The target is a GCN5-related N-acetyltransferase with the sequence: MFDLRYATHKDYNFLYELNKITMLKYIEKIWGWEENIQQKFFGDKFSHEKYKIIVYDDVDIGVVAVSTNDNSIFIEIIEILPEYQSKGIGTEIISKIIADSKNKNYSRVWLQVFKMNPAKKLYDRLGFLTKSETETHYIMELNLK

The starting design is an 88-residue minibinder with the sequence: MDPRRMNEEEFEEKMEDRFKEVYEDLKEESKDPEEAERRMRRQARYVVRMFAIYFGENGEGASDEKYEVTLEFRRDGNQLVVRVKRRR

Here is the predicted structure of the unmutated complex.
């Protein structure tokens, strides 16, 4: 069973290291990982109020952030520590976002995912369709009719 | 400055400034100019992406592919000349 809590300033290091452990392999392969540059960008844009920490068995294991634009819900970030992946937690969070979005009459939920990220298969199973792509990402959406 | 309040020209100029800042860091960390240039070229699209996502207009249009970036490395003075333009 997991819970969500709002992040605070005290979560900065956890969030930075979570992003590094989940994204380093993609960033390194595509652009190269430069630690000072990564820290600088993360520090420049850090705003704890947009993040919710995923808590499982009293352990901080991940982060989720969503935003709204027009009548759409954008999943900006969903990152889960590797040892807590493949336990259905990601599915549960995304399913809750979908349900909440329907209840509030949003027209769609959308996200971007690295083309090499196996999470693409999860989004496929949840009914997301690839609508477009960039050089590095698929842009996927779920219509909430 | 709040990126959501910048016009397009101001946004492009701030991104160019960030490129120069990144290159200065890479020069300090690299053994020679050739290494700094190689690392800067590898980082270029990442800088665009991060700047567009975190400092750009909110919404589904945030993408590094919207921007054309030209990097020129001047050997005299070991300087970066950078131009950033939004594609139409």
């Amino acid at each position: 069973m997991f819970d969500l809590r709002y992040a605070t300033h005290k979560d900065y290091n956890f969030l930075y290291e979570l992003n590094k452990i989940t994204m380093l392999k993609y960033i390194e392969k595509i652009w190269g990982w430069e630690e000072n540059i990564q820290q600088k960008f993360f520090g420049d844009k850090f705003s704890h109020e947009k993040y919710k920490i995923i808590v499982y068995d009293d352990v901080d294991i991940g982060v989720v952030a969503v935003s709204t634009n027009d009548n759409s819900i954008f999943i900006e970030i969903i990152e889960i520590l590797p040892e807590y992946q493949s336990k259905g937690i990601g599915t549960e969070i995304i399913s809750k976002i979908i349900a909440d979005s329907k209840n509030k009459n949003y027209s769609r939920v959308w996200l971007q995912v690295f083309k090499m990220n196996p999470a693409k298969k999860l989004y496929d199973r949840l009914g997301f369709l690839t609508k477009s792509e960039t050089e590095t990402h698929y842009i996927m959406e779920l219509n909430l009719k | 400055m709040d990126p959501r309040r910048m016009n397009e020209e101001e946004f492009e100029e701030k991104m160019e400034d960030r490129f120069k800042e990144v290159y200065e860091d890479l020069k300090e960390e690299s053994k020679d100019p050739e290494e700094a240039e190689r690392r800067m070229r590898r980082q270029a699209r990442y800088v665009v992406r991060m700047f567009a996502i975190y400092f750009g207009e909110n919404g589904e249009g945030a993408s590094d592919e919207k921007y054309e970036v030209t990097l020129e490395f001047r050997r005299d003075g070991n300087q970066l000349v950078v131009r950033v333009k939004r594609r139409r």

The site centres on target residues Trp31, Ile37 and Phe41, a hydrophobic patch bordered by Glu34, Lys40, Asp44 and Lys45. Neighbouring target strands contribute Arg108, Trp110, Gln112 and His137. The binder meets this surface with two helices and a loop. All structures are models, and computation, not experiment, decides whether a replacement strengthens binding, weakens it or leaves it alone. Each round is compared with its parent, the best design so far.

The first round combines L26R and R49K, and the variant scores far below the starting design. In the parent, binder Leu26 rests against target Glu34, while binder Arg49 lies on target Trp31 and hydrogen-bonds to Gln112 and His137. The variant cannot be placed reliably. Lysine may lack arginine's reach, but the two effects cannot be separated.

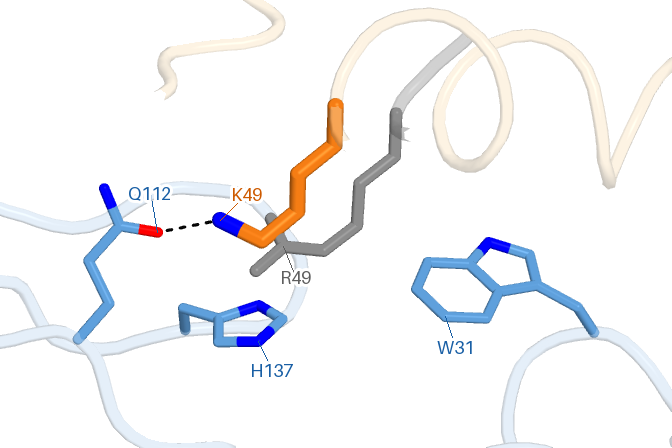
R49K beside target Trp31, Gln112 and His137, with the old side chain gray, the new one orange and target residues blue. Dashes in these pictures mark polar contacts in a single prediction; the description keeps to bonds found in a majority of the models.

With L26Y alone, the design is predicted to bind far more weakly. No dependable complex emerges, which suggests that an aromatic ring fits poorly where leucine meets target Glu34.

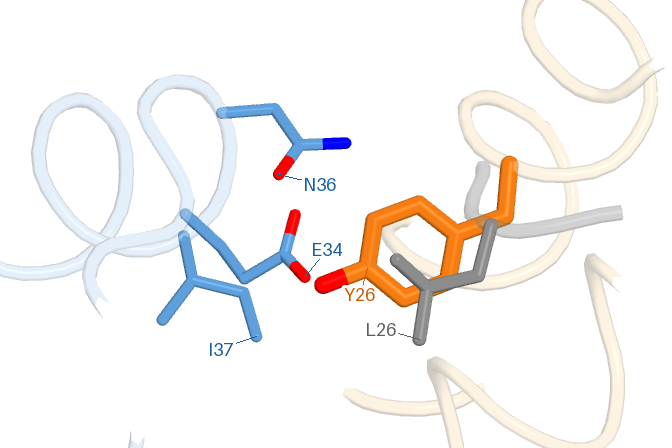
L26Y with target Glu34, Asn36 and Ile37.

Q43Y, in the second helix, makes the modelled interaction much weaker. Binder Gln43 hydrogen-bonds to the backbone of target Trp31 and Gly32 and touches Glu34 and Ile37. The variant's placement is uncertain, but tyrosine probably cannot reproduce the amide's close fit to that backbone.

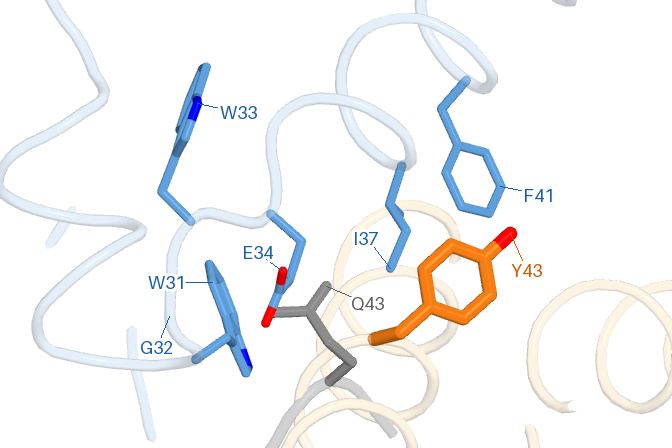
Q43Y overlaid on the parent's pose, with target Trp31, Gly32, Glu34 and Ile37.

Y46I gives a far poorer predicted binder. Binder Tyr46 sits among target Ile27, Trp31, Ile37 and Gln38, and hydrogen-bonds to the last of these. Isoleucine is shorter and has no hydroxyl, which may explain why the model finds no convincing arrangement.

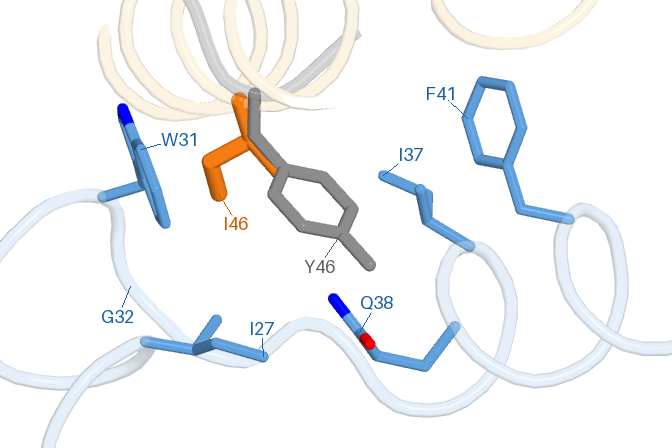
Y46I overlaid on the parent's pose, with target Ile27, Trp31, Ile37 and Gln38.

The pair Y54F and E60P scores far below the parent. Binder Tyr54 originally leans on target Lys45, and binder Glu60, in the loop, forms a salt bridge with target Arg108 and touches Trp110. A hydroxyl and a charge disappear together, and without a trustworthy complex neither can be singled out.

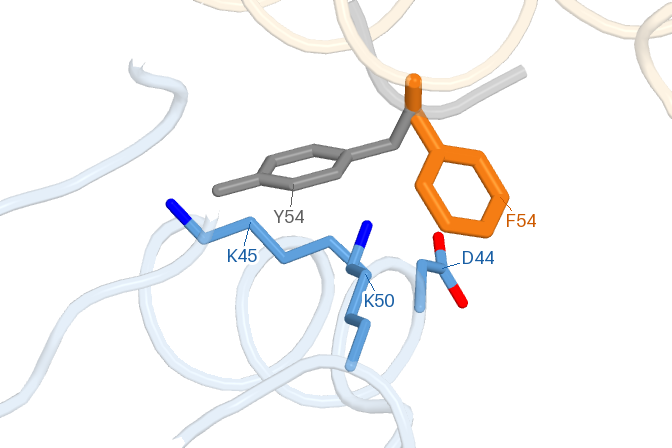
Y54F with target Asp44, Lys45 and Lys50.

V47F is predicted to bind much more weakly. Binder Val47 already touches target Phe41, so a larger side chain may crowd the contact, although the variant's position is too uncertain to show this.

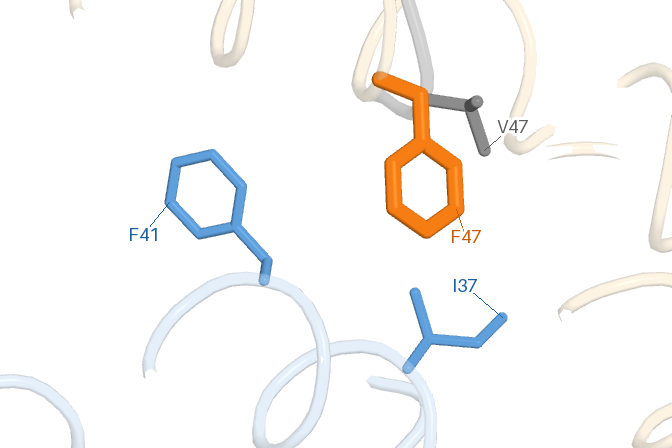
V47F with target Ile37 and Phe41.

V22F, in the first helix, is predicted to bind more tightly and becomes the parent. Binder Val22 reaches only target Ile37, whereas phenylalanine also meets Lys40 and Phe41. This broader nonpolar coverage plausibly accounts for the gain. Among other adjustments, binder Asp25 loses its salt bridge to target Lys40, and binder Arg42 gains one to target Glu28.

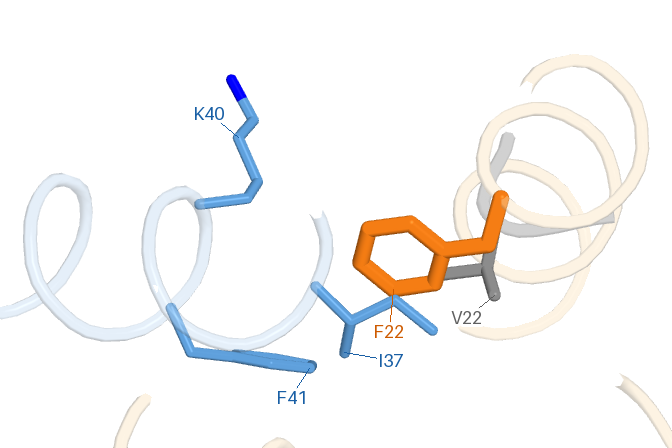
V22F with target Ile37, Lys40 and Phe41.

R45S and N58G together score above the parent, and both are carried forward. Binder Arg45 only grazes target Trp31, but serine hydrogen-bonds to it. Binder Tyr46 also reaches target Phe41, while the salt bridge to target Glu28 is lost. The new hydrogen bond is an attractive explanation, yet binder position 58, which has no lasting target contact in either form, could act through the shape of the loop.

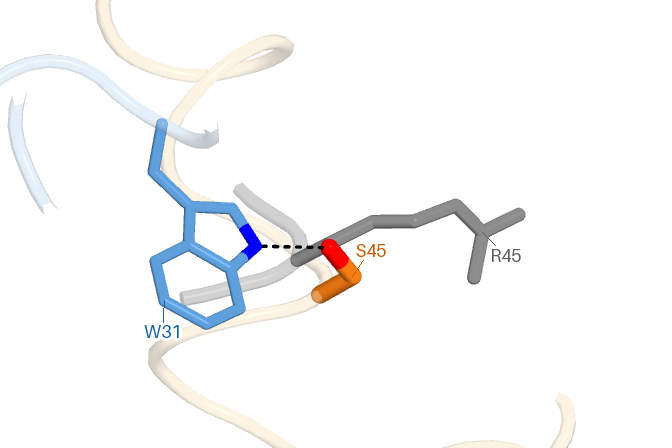
R45S with target Trp31.

With K31D and F51L, the modelled interaction gets weaker. Binder position 31 makes no stable target contact before or after, and binder Leu51 touches target Phe41 as Phe51 does. Elsewhere, binder Phe55 loses target Asp44, and binder Asp64 approaches the similarly charged target Glu135. These shifts or the smaller side chain at 51 may contribute, but the cause is unresolved.

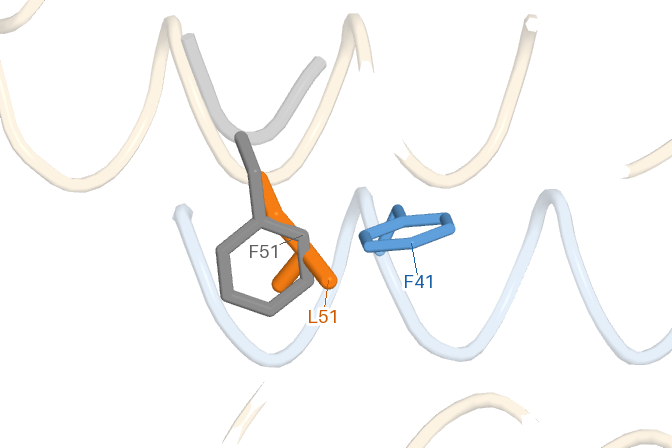
F51L with target Phe41.

Combining R18M with R49Y yields a much poorer predicted binder. Binder Arg18 forms a salt bridge with target Asp44, which methionine merely brushes. Tyrosine at binder position 49 retains target Trp31 and His137 but not the hydrogen bond to Gln112. The binder also shifts, its Phe22 leaving target Phe41 and its Ser45 losing the bond to target Trp31. Either arginine, or both, may help hold the helices in register.

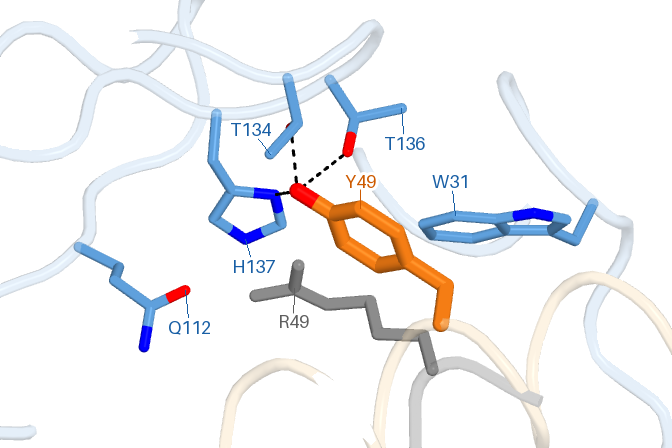
R49Y with target Trp31, Gln112 and His137.

D25E with Y46E scores far below the parent. Binder Asp25 scarcely meets target Asn36, whereas binder Tyr46 now contacts target Trp31, Ile37, Gln38 and Phe41. The variant has no reliable placement. A carboxylate in this largely hydrophobic setting is the likelier cause, in keeping with Y46I, though the round does not isolate it.

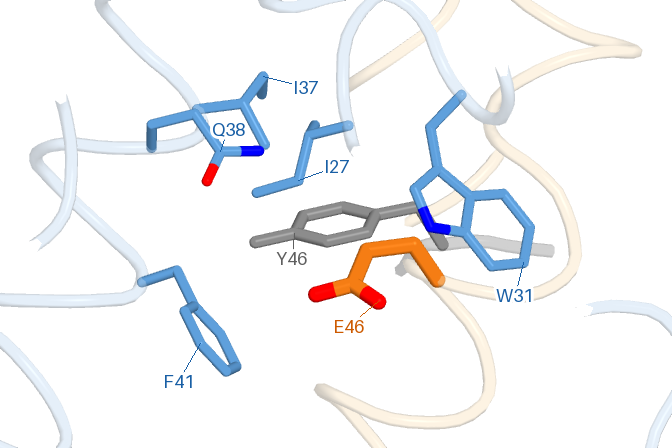
Y46E with target Trp31, Ile37, Gln38 and Phe41.

M50E leaves predicted binding essentially unchanged and is not retained. Glutamate keeps methionine's contact with target Phe41 and adds a salt bridge to target Lys45. The cost of placing a charge beside the aromatic ring may cancel the benefit.

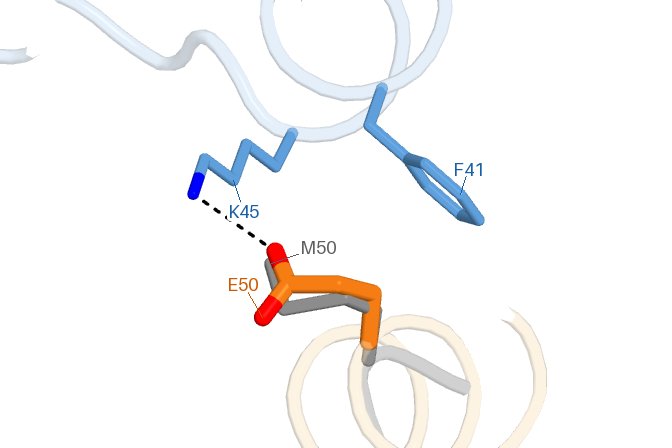
M50E with target Phe41 and Lys45.

E60P by itself scores about level with the parent, which stays in place. Proline gives up the salt bridge to target Arg108 but rests on Trp110, and the backbone of binder Ala62 gains a hydrogen bond to target Gln112. This apparently even trade points to Y54F, or the combination, as the source of the earlier loss, although the parent has since changed.

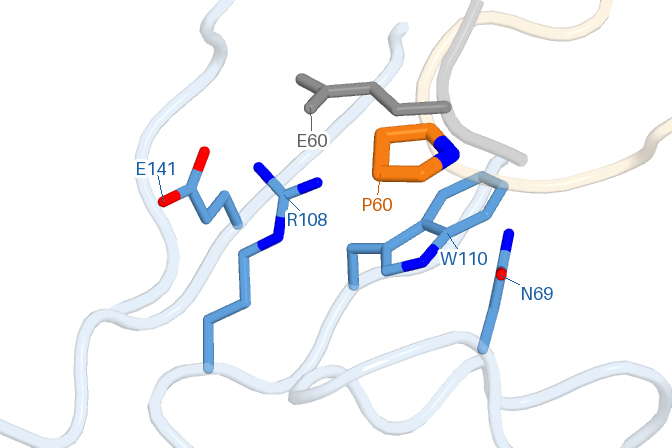
E60P with target Arg108 and Trp110.

With Y54L and D64E, the modelled interaction gets stronger, and both enter the parent. Binder Tyr54 contacts target Lys45 and Glu76, while leucine contacts Lys45 and Phe41, joining the hydrophobic cluster. Binder Glu64 just reaches target Thr136, where aspartate has no persistent contact. The leucine seems the more probable contributor, but neither replacement is tested alone.

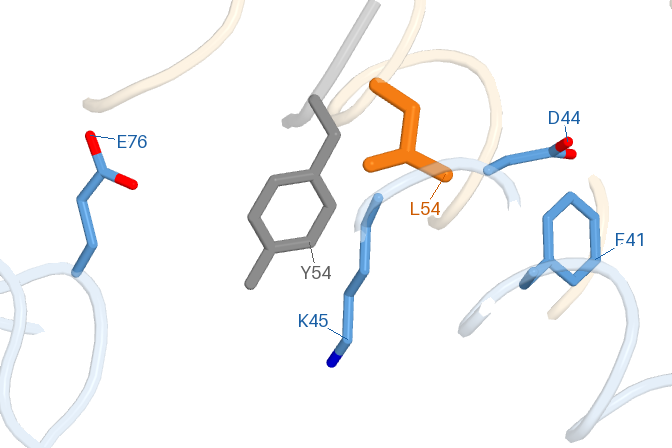
Y54L with target Phe41, Lys45 and Glu76.

A variant carrying F22Y and S45L is predicted to bind far more weakly. Binder Tyr22 keeps the target partners of phenylalanine, but binder Leu45 cannot form serine's hydrogen bond and hardly contacts target Trp31. Binder Tyr46 also trades target Ile37 and Phe41 for Ile27. The lost bond, a hydroxyl near the nonpolar patch, or both could be responsible.

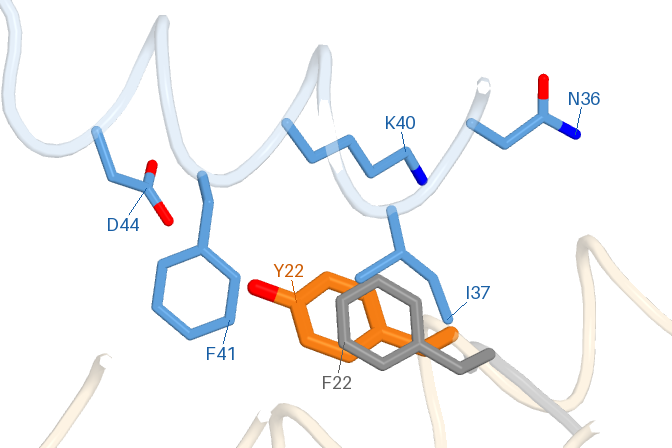
F22Y with target Ile37, Lys40 and Phe41.

R39P produces a far poorer predicted binder. It removes the salt bridge from binder Arg39 to target Glu34, and no credible complex is found. Proline probably also distorts the second helix, so the loss need not reflect charge alone.

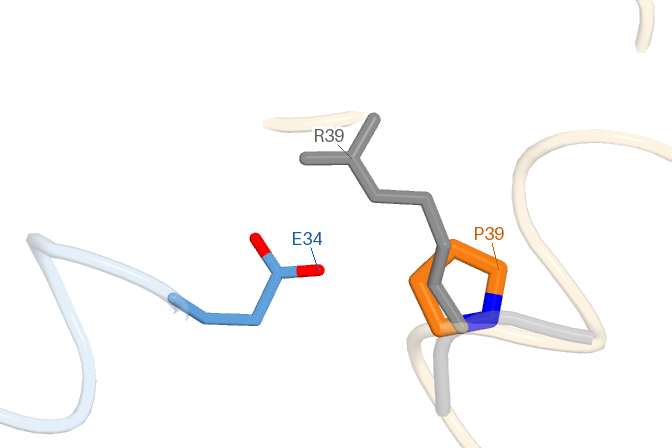
R39P overlaid on the parent's pose, with target Glu34.

R42F and F55Q make the modelled interaction much weaker. In the parent, binder Arg42 hydrogen-bonds to the backbone of target Glu28 and lies against Trp31, while binder Phe55 touches target Asp44. Losing either the hydrogen-bond donor or the ring could matter, and the variant's uncertain placement does not distinguish them.

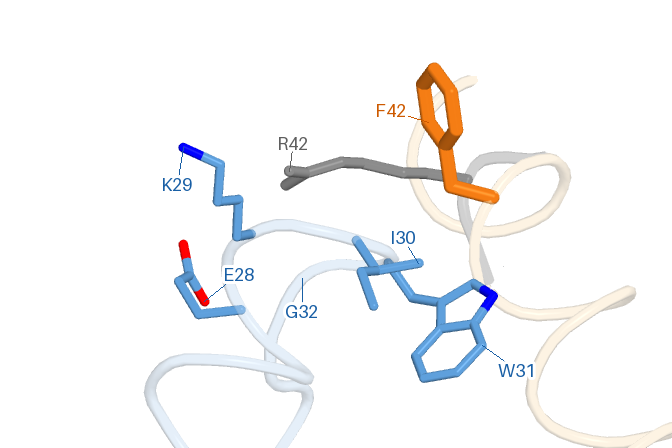
R42F overlaid on the parent's pose, with target Glu28 and Trp31.

The best design overall carries V22F, R45S, Y54L, N58G and D64E. It is predicted to bind far more tightly than the starting design, and its interface is modelled with confidence. Its sequence is: MDPRRMNEEEFEEKMEDRFKEFYEDLKEESKDPEEAERRMRRQASYVVRMFAILFGEGGEGASEEKYEVTLEFRRDGNQLVVRVKRRR

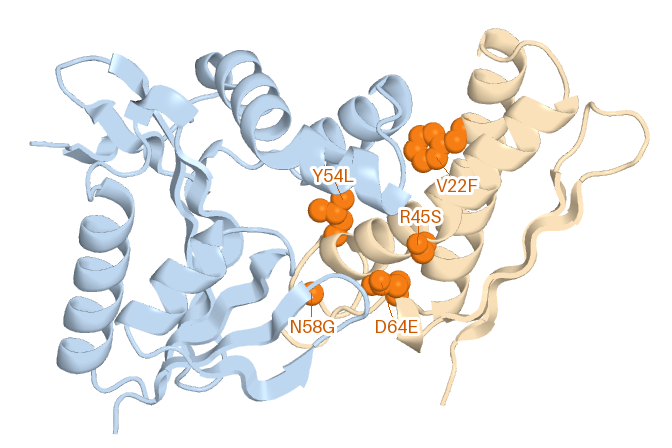
The final complex, with the target pale blue, the binder pale orange and side chains that differ from the start as orange spheres.

The predictions favor a binder that surrounds target Ile37 and Phe41 with well-fitted nonpolar side chains: phenylalanine at binder position 22, tyrosine at 46 and a small valine at 47, with Phe51 and Leu54 supported only by paired replacements. Added bulk suits position 22, where it reaches more of the patch, but the aromatic rings tried at 26, 43 and 47 are strongly disfavored.

Around this core, the models prefer specific polar contacts, most clearly binder Gln43 against the target backbone. Paired replacements also support binder Ser45 beside target Trp31, and arginines at binder positions 18, 42 and 49 facing target Asp44, the Glu28 backbone, and Gln112 with His137, respectively. Binder positions 50 and 60 tolerate the alternatives tried, so gaining or losing a salt bridge need not alter predicted binding. The predictions argue against proline in place of the binder's helical Arg39, and against a shorter or charged residue in place of its Tyr46.